# Editing a minibinder against a cyclic nucleotide-binding domain-containing protein

The target is a cyclic nucleotide-binding domain-containing protein from Gammaproteobacteria.

Target sequence: MTLQELFEEYAALKQYRPGEIIFKAGEAGIEMYLIQSGEVEIHNGKNLIRTLKPGDLFGEMALIGNEPRSATAIAKTHCNLIPVDENRFLFLVRQNPYFSLYVMEILATRLRSHV

Starting binder sequence: SATIRLIRWLLRESYKMMIEYTKKRLEKDPGDEEARELYERYKELFEKVDAIKEITLEEIEKYFGLAKKYLPKNMPGNGRDFGISLHLN

Backbone model:
């Protein structure tokens, strides 16, 4: 599957209003999200860890290892999110090395910031 | 950490995919010198990353850079439009 095929599923877009919780730490998660528009805050307890912008992804840890959500994600603004479930994530990774490089670049940047 | 494990997994999957891609090119055209060089390079990279038990951030950046260096230019979604397509669609 190509990156363009991922975008052909915009009909599955999820919308959130400012202040809405997208998911809470400790919840079981079945999807990661790509941010089409808006900003998302990632919280560890009461601490704001980072603010994510269009083109960023989050929620990826729940797809790997069957782990619960490691943080709480809250819409800072009105958001349009593209949900990606485990099957689609694995398919994209295995079909398109540019998707893997894109994800790795985001994750490596987060590791360099130590948060 | 979970992030490091995910990055290592992604790197290994990328190398596996490229090994299969170049192997298929060689099956269609055994004289494809580009495919043969890429196949051998990706095989070498996969073996090196697969042998690492605990990968460091420095190693991640090294192998990430090598993956980008050897990635075929003609593959769909060569990193060019992913972020832009999210805004334009």

All structures and effects on binding here are computed predictions, not measurements.

## Candidate 1: M17N/E61D/F82I

Should we expect M17N/E61D/F82I to leave binding intact, or change it?

Result: Change it for the better, the prediction says, and this becomes the working design. In helix 1, Met17 lies against target Arg94 and Pro97; Asn17 keeps the proline contact and hydrogen-bonds to the backbone of target Val93. In helix 3, the shorter Asp61 preserves the salt bridge to target Arg112. Loop residue Ile82 gives up the phenylalanine's contacts with target Leu3, Phe7, Phe99 and Tyr102, and the binder shifts. The new hydrogen bond may help, but no edit can be credited alone.

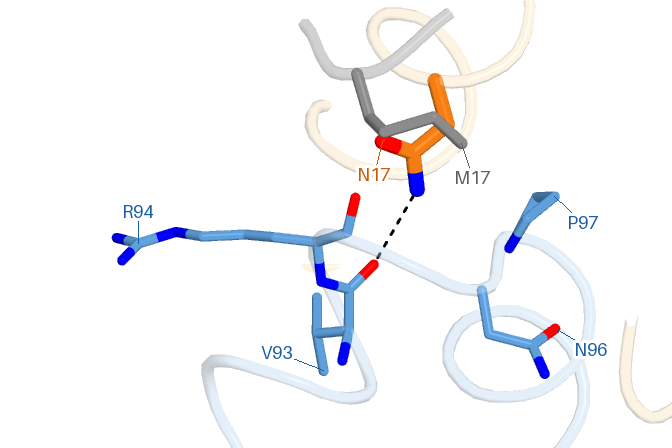
M17N beside target Val93, Arg94 and Pro97, with the old side chain gray, the new one orange and target residues blue. Throughout, dashed lines are the polar contacts of just the one model drawn; the description keeps to bonds found in a majority of the models.

## Candidate 2: L10F

Is L10F worth making?

Result: Probably not; predicted binding falls sharply. Binder Leu10, in helix 1, nestles against target Val93, Ser100, Val103 and Met104. With phenylalanine, the binder cannot be placed reliably, perhaps because the rigid ring is too bulky for this largely nonpolar site.

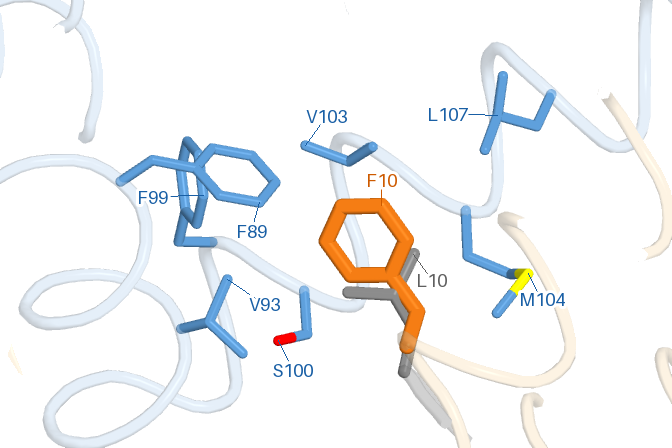
L10F among target Val93, Ser100, Val103 and Met104.

## Candidate 3: L57N

In the model, does L57N tighten or loosen the complex?

Result: It loosens the modelled complex. Binder Leu57, in helix 3, rests on target Leu111 and Arg112. The variant's placement is uncertain, but a polar amide plausibly covers the target leucine less well.

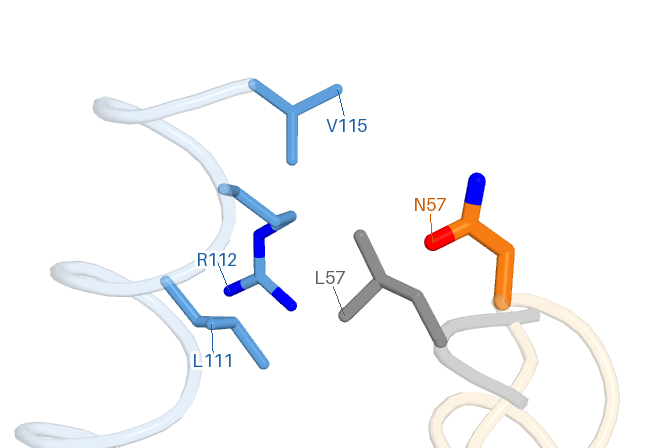
L57N laid onto the earlier design's pose, near target Leu111, Arg112 and Val115.

## Candidate 4: N17D/P72K/R80I

Suppose N17D/P72K/R80I were introduced. What would happen to binding?

Result: It is predicted to weaken greatly. Binder loop residues Pro72 and Arg80 only graze target Tyr98, whereas Asn17 hydrogen-bonds to the backbone of target Val93. Aspartate lacks the amide's hydrogen-bond donor, which may matter, but with simultaneous edits and no dependable structure the cause stays open.

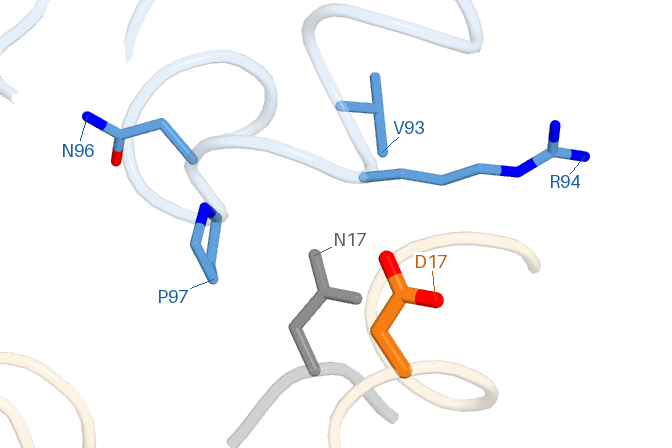
N17D beside target Val93, Arg94 and Pro97.

## Candidate 5: H87Y

What does H87Y do to affinity for the target?

Result: It leaves predicted affinity about the same. Binder loop residue His87 brushes target Pro54; in a shifted pose, Tyr87 meets target Leu3, Gln4 and Leu34. The larger ring finds new partners without evident benefit, so the working design keeps histidine.

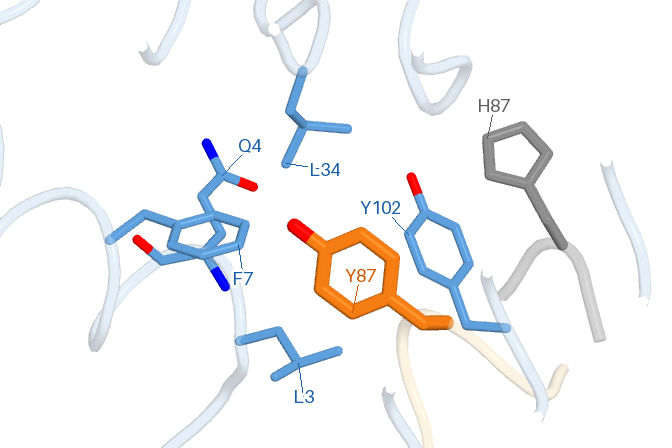
H87Y near target Leu3, Gln4 and Leu34, with the old binder laid onto the new pose.

## Candidate 6: G77Y

Should we expect G77Y to alter binding or leave it intact?

Result: Leave it essentially intact, by prediction. Gly77, in a binder loop, has no consistent target partner. Tyrosine reaches target Asn96 as the binder repositions, but a contact from a possibly mobile loop may be worth little. Glycine stays.

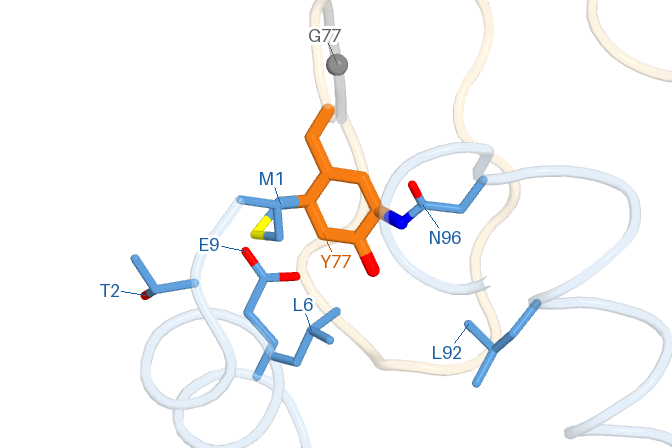
G77Y near target Met1, Thr2 and Asn96.

## Candidate 7: M18I

Is there a case for M18I?

Result: Not for binding; little change is expected, and the edit is dropped. Neither methionine nor isoleucine at this helix 1 position touches the target consistently, which may explain the tolerance. Binder Thr3 and Ile7 pick up contact with target Leu111, to no clear advantage.

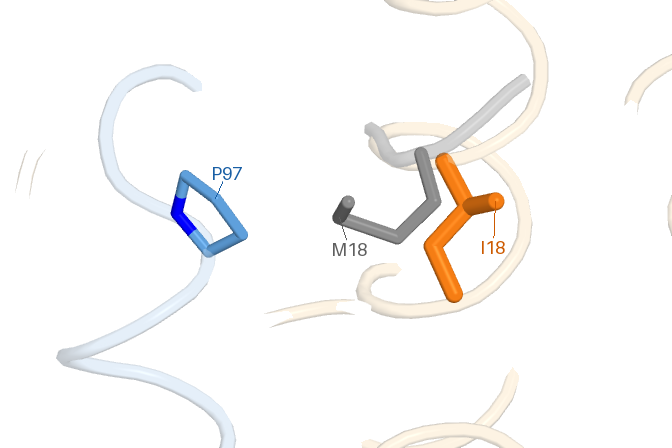
M18I near target Pro97.

## Candidate 8: R80P

Does R80P tighten or loosen the modelled complex?

Result: Neither; computed binding hardly moves. Binder loop residue Arg80 skims target Tyr98, while proline's ring settles against target Met1 and Tyr98. Helix 1 meanwhile both gains and loses contacts, so the changes may cancel. Arginine is retained.

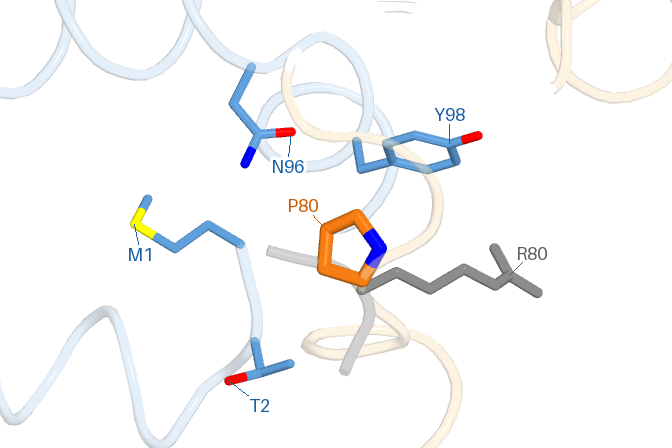
R80P near target Met1 and Tyr98.

## Candidate 9: L10R

Suppose the binder carried L10R. How would its binding respond?

Result: A large loss is predicted, and no trustworthy arrangement of the complex emerges. Arginine would bring a long, charged side chain to where binder Leu10 meets target Val93, Ser100, Val103 and Met104. Together with L10F, this suggests a site that needs both modest size and nonpolar character.

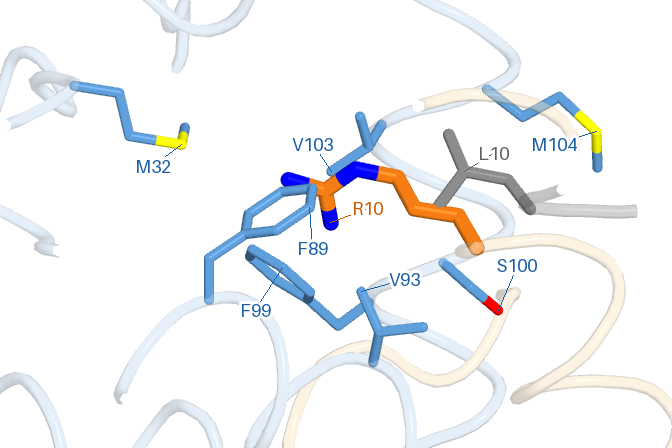
L10R laid onto the earlier design's pose, among target Val93, Ser100, Val103 and Met104.

## Candidate 10: N17L/I82F/L88M

What does N17L/I82F/L88M do to affinity?

Result: It lowers predicted affinity. Binder Leu17 touches target Arg94 and Pro97 but cannot make asparagine's hydrogen bond. In the binder's loop, Met88 loses leucine's hold on target Leu101 and Tyr102, and the pose shifts. The restored Phe82 reaches target Leu3, Tyr98 and Tyr102, apparently without compensating. Either lost interaction could contribute.

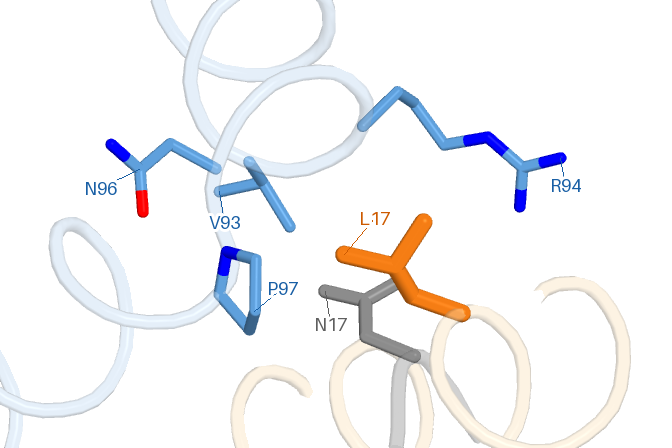
N17L beside target Val93, Arg94 and Pro97.

## Candidate 11: N78Q

Should we expect binding to change with N78Q?

Result: No; it is predicted to stay much the same. Binder loop residue Asn78 has no stable contact here, while the longer glutamine reaches target Tyr98. Binder Ile4 loses touch with target Leu111, possibly offsetting that. The edit is set aside.

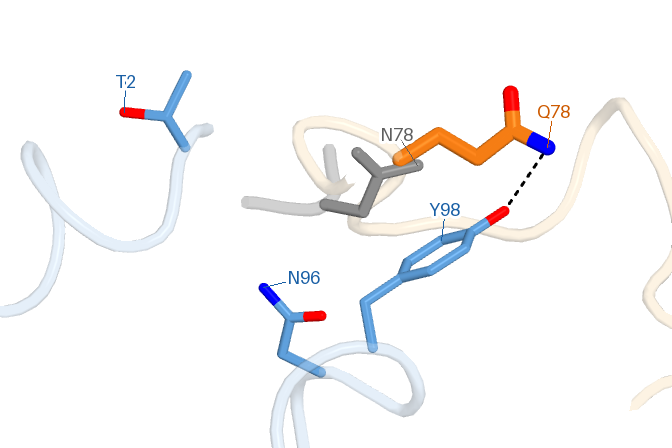
N78Q near target Thr2, Asn96 and Tyr98.

## Candidate 12: L6V/F64Y/L71M

Would L6V/F64Y/L71M be worthwhile?

Result: Not for binding; no real change is expected. In helix 1, Val6 keeps leucine's contacts with target Met61, Ile64 and Leu107. In helix 3, binder Tyr64 keeps phenylalanine's contacts with target Leu101, Met104 and Glu105, adding a hydrogen bond to that glutamate. Loop residue Met71 holds on to target Tyr98 and Leu101 and adds Pro97. These conservative swaps seem to preserve the nonpolar fit, but none is carried forward.

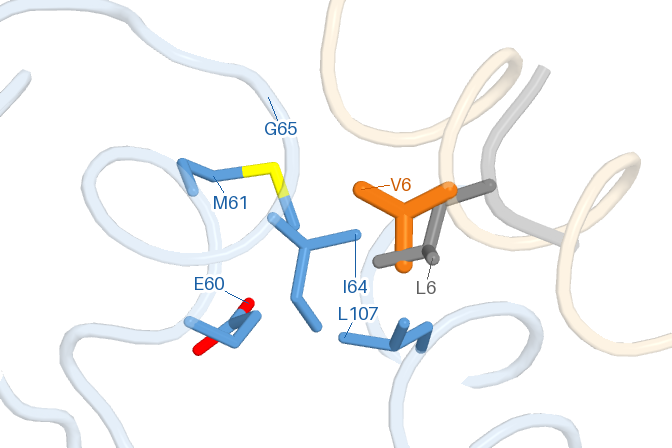
L6V against target Met61, Ile64 and Leu107.

## Candidate 13: I4K

In the model, is the complex tighter or looser with I4K?

Result: The modelled complex is tighter, and I4K joins the working design. Early in helix 1, Lys4 lies against target Leu111 as isoleucine does, presumably through its hydrocarbon stem. Binder Thr3 gains contact with that leucine, while binder Leu57 parts from target Arg112. These contacts do not clearly explain the gain.

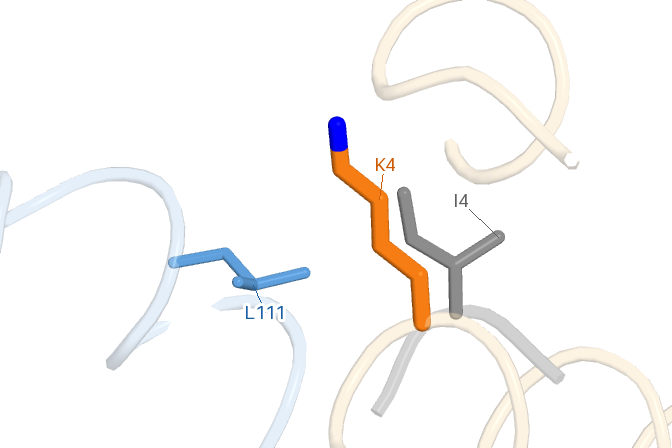
I4K beside target Leu111.

## Candidate 14: S14F

Suppose S14F were introduced. What would become of binding?

Result: It is predicted to improve greatly, and the working design takes S14F. Ser14, in helix 1, only just reaches target Ser100, Leu101 and Met104. Phenylalanine presses against target Pro97 and Leu101, and binder Met18 now meets that proline too. The ring probably fills nonpolar space that the small, polar serine leaves open.

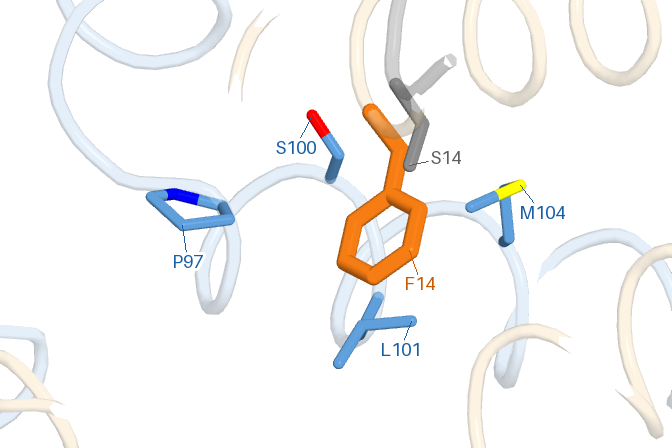
S14F beside target Pro97, Ser100, Leu101 and Met104.

## Candidate 15: F14L

What effect does F14L have on affinity?

Result: Predicted affinity drops, so the binder keeps Phe14. Leucine still touches target Pro97 but misses Leu101, and the backbone hydrogen bond linking binder Met75 to target Tyr98 disappears. New contacts earlier in helix 1 do not make up the difference. Being nonpolar seems insufficient here; the ring's reach probably matters.

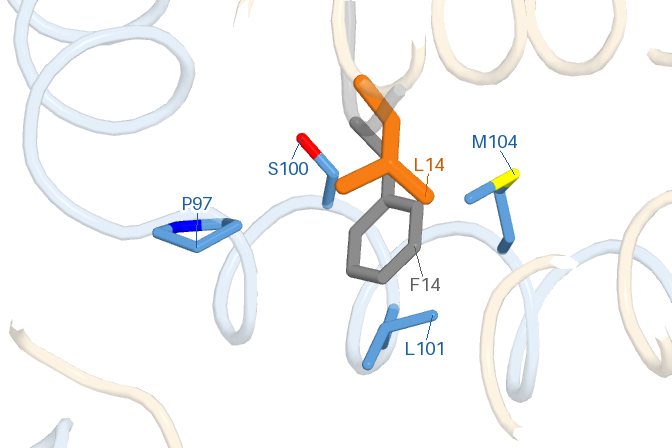
F14L beside target Pro97 and Leu101.

## Candidate 16: A2L

Should we expect A2L to preserve binding, or change it?

Result: Preserve it, with little predicted difference. Binder Ala2 scarcely touches target Met61, while leucine lies against target Met61 and Gly65. Binder Leu88 also gains contact with target Tyr98. Extra packing at the tip of helix 1 appears to add little, and alanine stays.

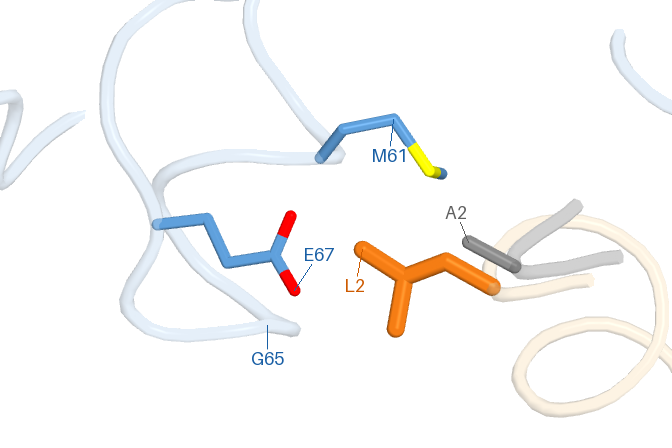
A2L near target Met61, Gly65 and Glu67.

## Candidate 17: E13D/F64N/L88I

Is E13D/F64N/L88I worth adopting?

Result: Probably not; binding is predicted to fall. In helix 1, Asp13 keeps the salt bridge to target Arg94 but loses glutamate's contact with target Val93. Binder Asn64 merely brushes target Met104 and Ala108, where phenylalanine covers Leu101, Met104 and Glu105. Binder Ile88 lets go of target Leu101 and Tyr102. Lost nonpolar packing is a likely cause, though the edits cannot be separated.

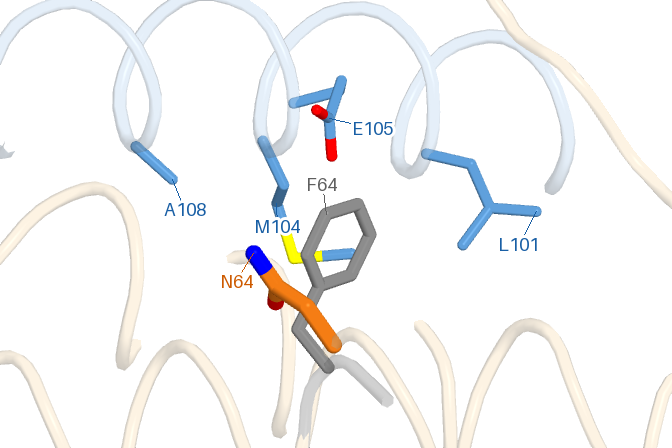
F64N near target Leu101, Met104, Glu105 and Ala108.

## Candidate 18: F64L

Does F64L tighten or loosen the computed complex?

Result: Neither; modelled binding is about the same, and phenylalanine stays. Binder Leu64 keeps contact with target Met104 but not Leu101 or Glu105, while binder Leu57 regains target Arg112. An aromatic ring seems dispensable here, perhaps so long as a nonpolar side chain covers the methionine.

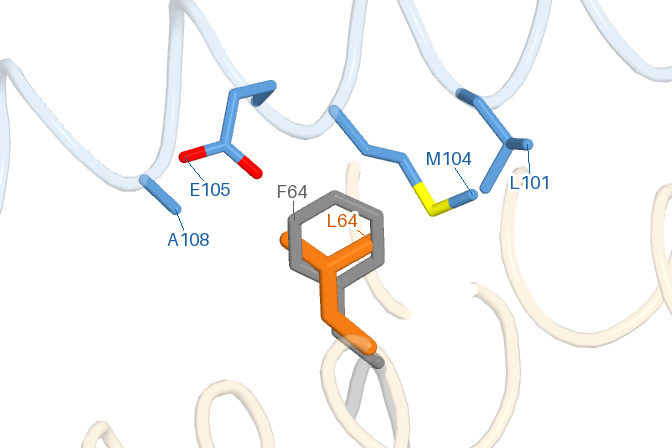
F64L near target Leu101, Met104 and Glu105.

## The final design: I4K/S14F/M17N/E61D/F82I

Candidate 14 is the best overall, with a confidently modelled interface and far better predicted binding than the starting design.

Final binder sequence: SATKRLIRWLLREFYKNMIEYTKKRLEKDPGDEEARELYERYKELFEKVDAIKEITLEEIDKYFGLAKKYLPKNMPGNGRDIGISLHLN

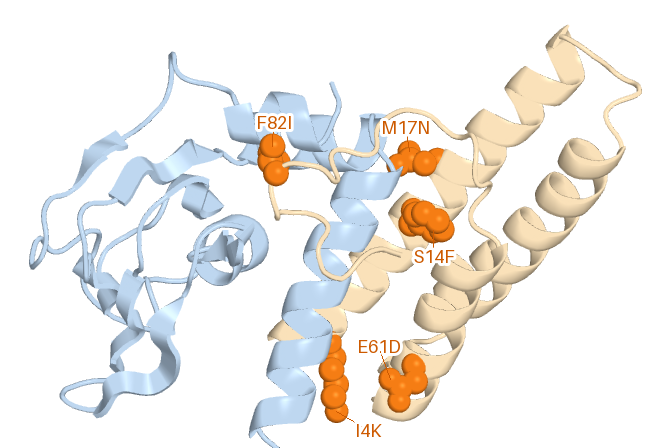
The final complex, with the target pale blue, the binder pale orange and side chains that differ from the start as orange spheres.

## What this target wants from a binder

The predictions favor a largely nonpolar face on binder helix 1, where Leu6, Ile7, Trp9, Leu10 and Leu11 meet the target's helices. Size preferences are local: leucine suits position 10, against target Val103 and Met104, while position 14 does best with phenylalanine spanning target Pro97 and Leu101. Lysine is preferred to isoleucine at position 4, for unclear reasons. Binder Asn17, bonded to the backbone of target Val93, also looks favorable, though it is only ever changed alongside other edits.

Beyond that helix, the predictions favor binder Leu57 against target Leu111, a hydrophobic side chain at binder position 64 and, more tentatively, Leu88 in the loop. Binder Glu13, Asp61 and Lys68 form salt bridges with target Arg94, Arg112 and Glu105, respectively, though their individual value is untested.

The predictions argue against extra bulk or charge at binder position 10, a smaller side chain at 14, and a small polar one at 57 or possibly 64. Simply adding contacts from the loops or the tip of helix 1 brings little predicted benefit.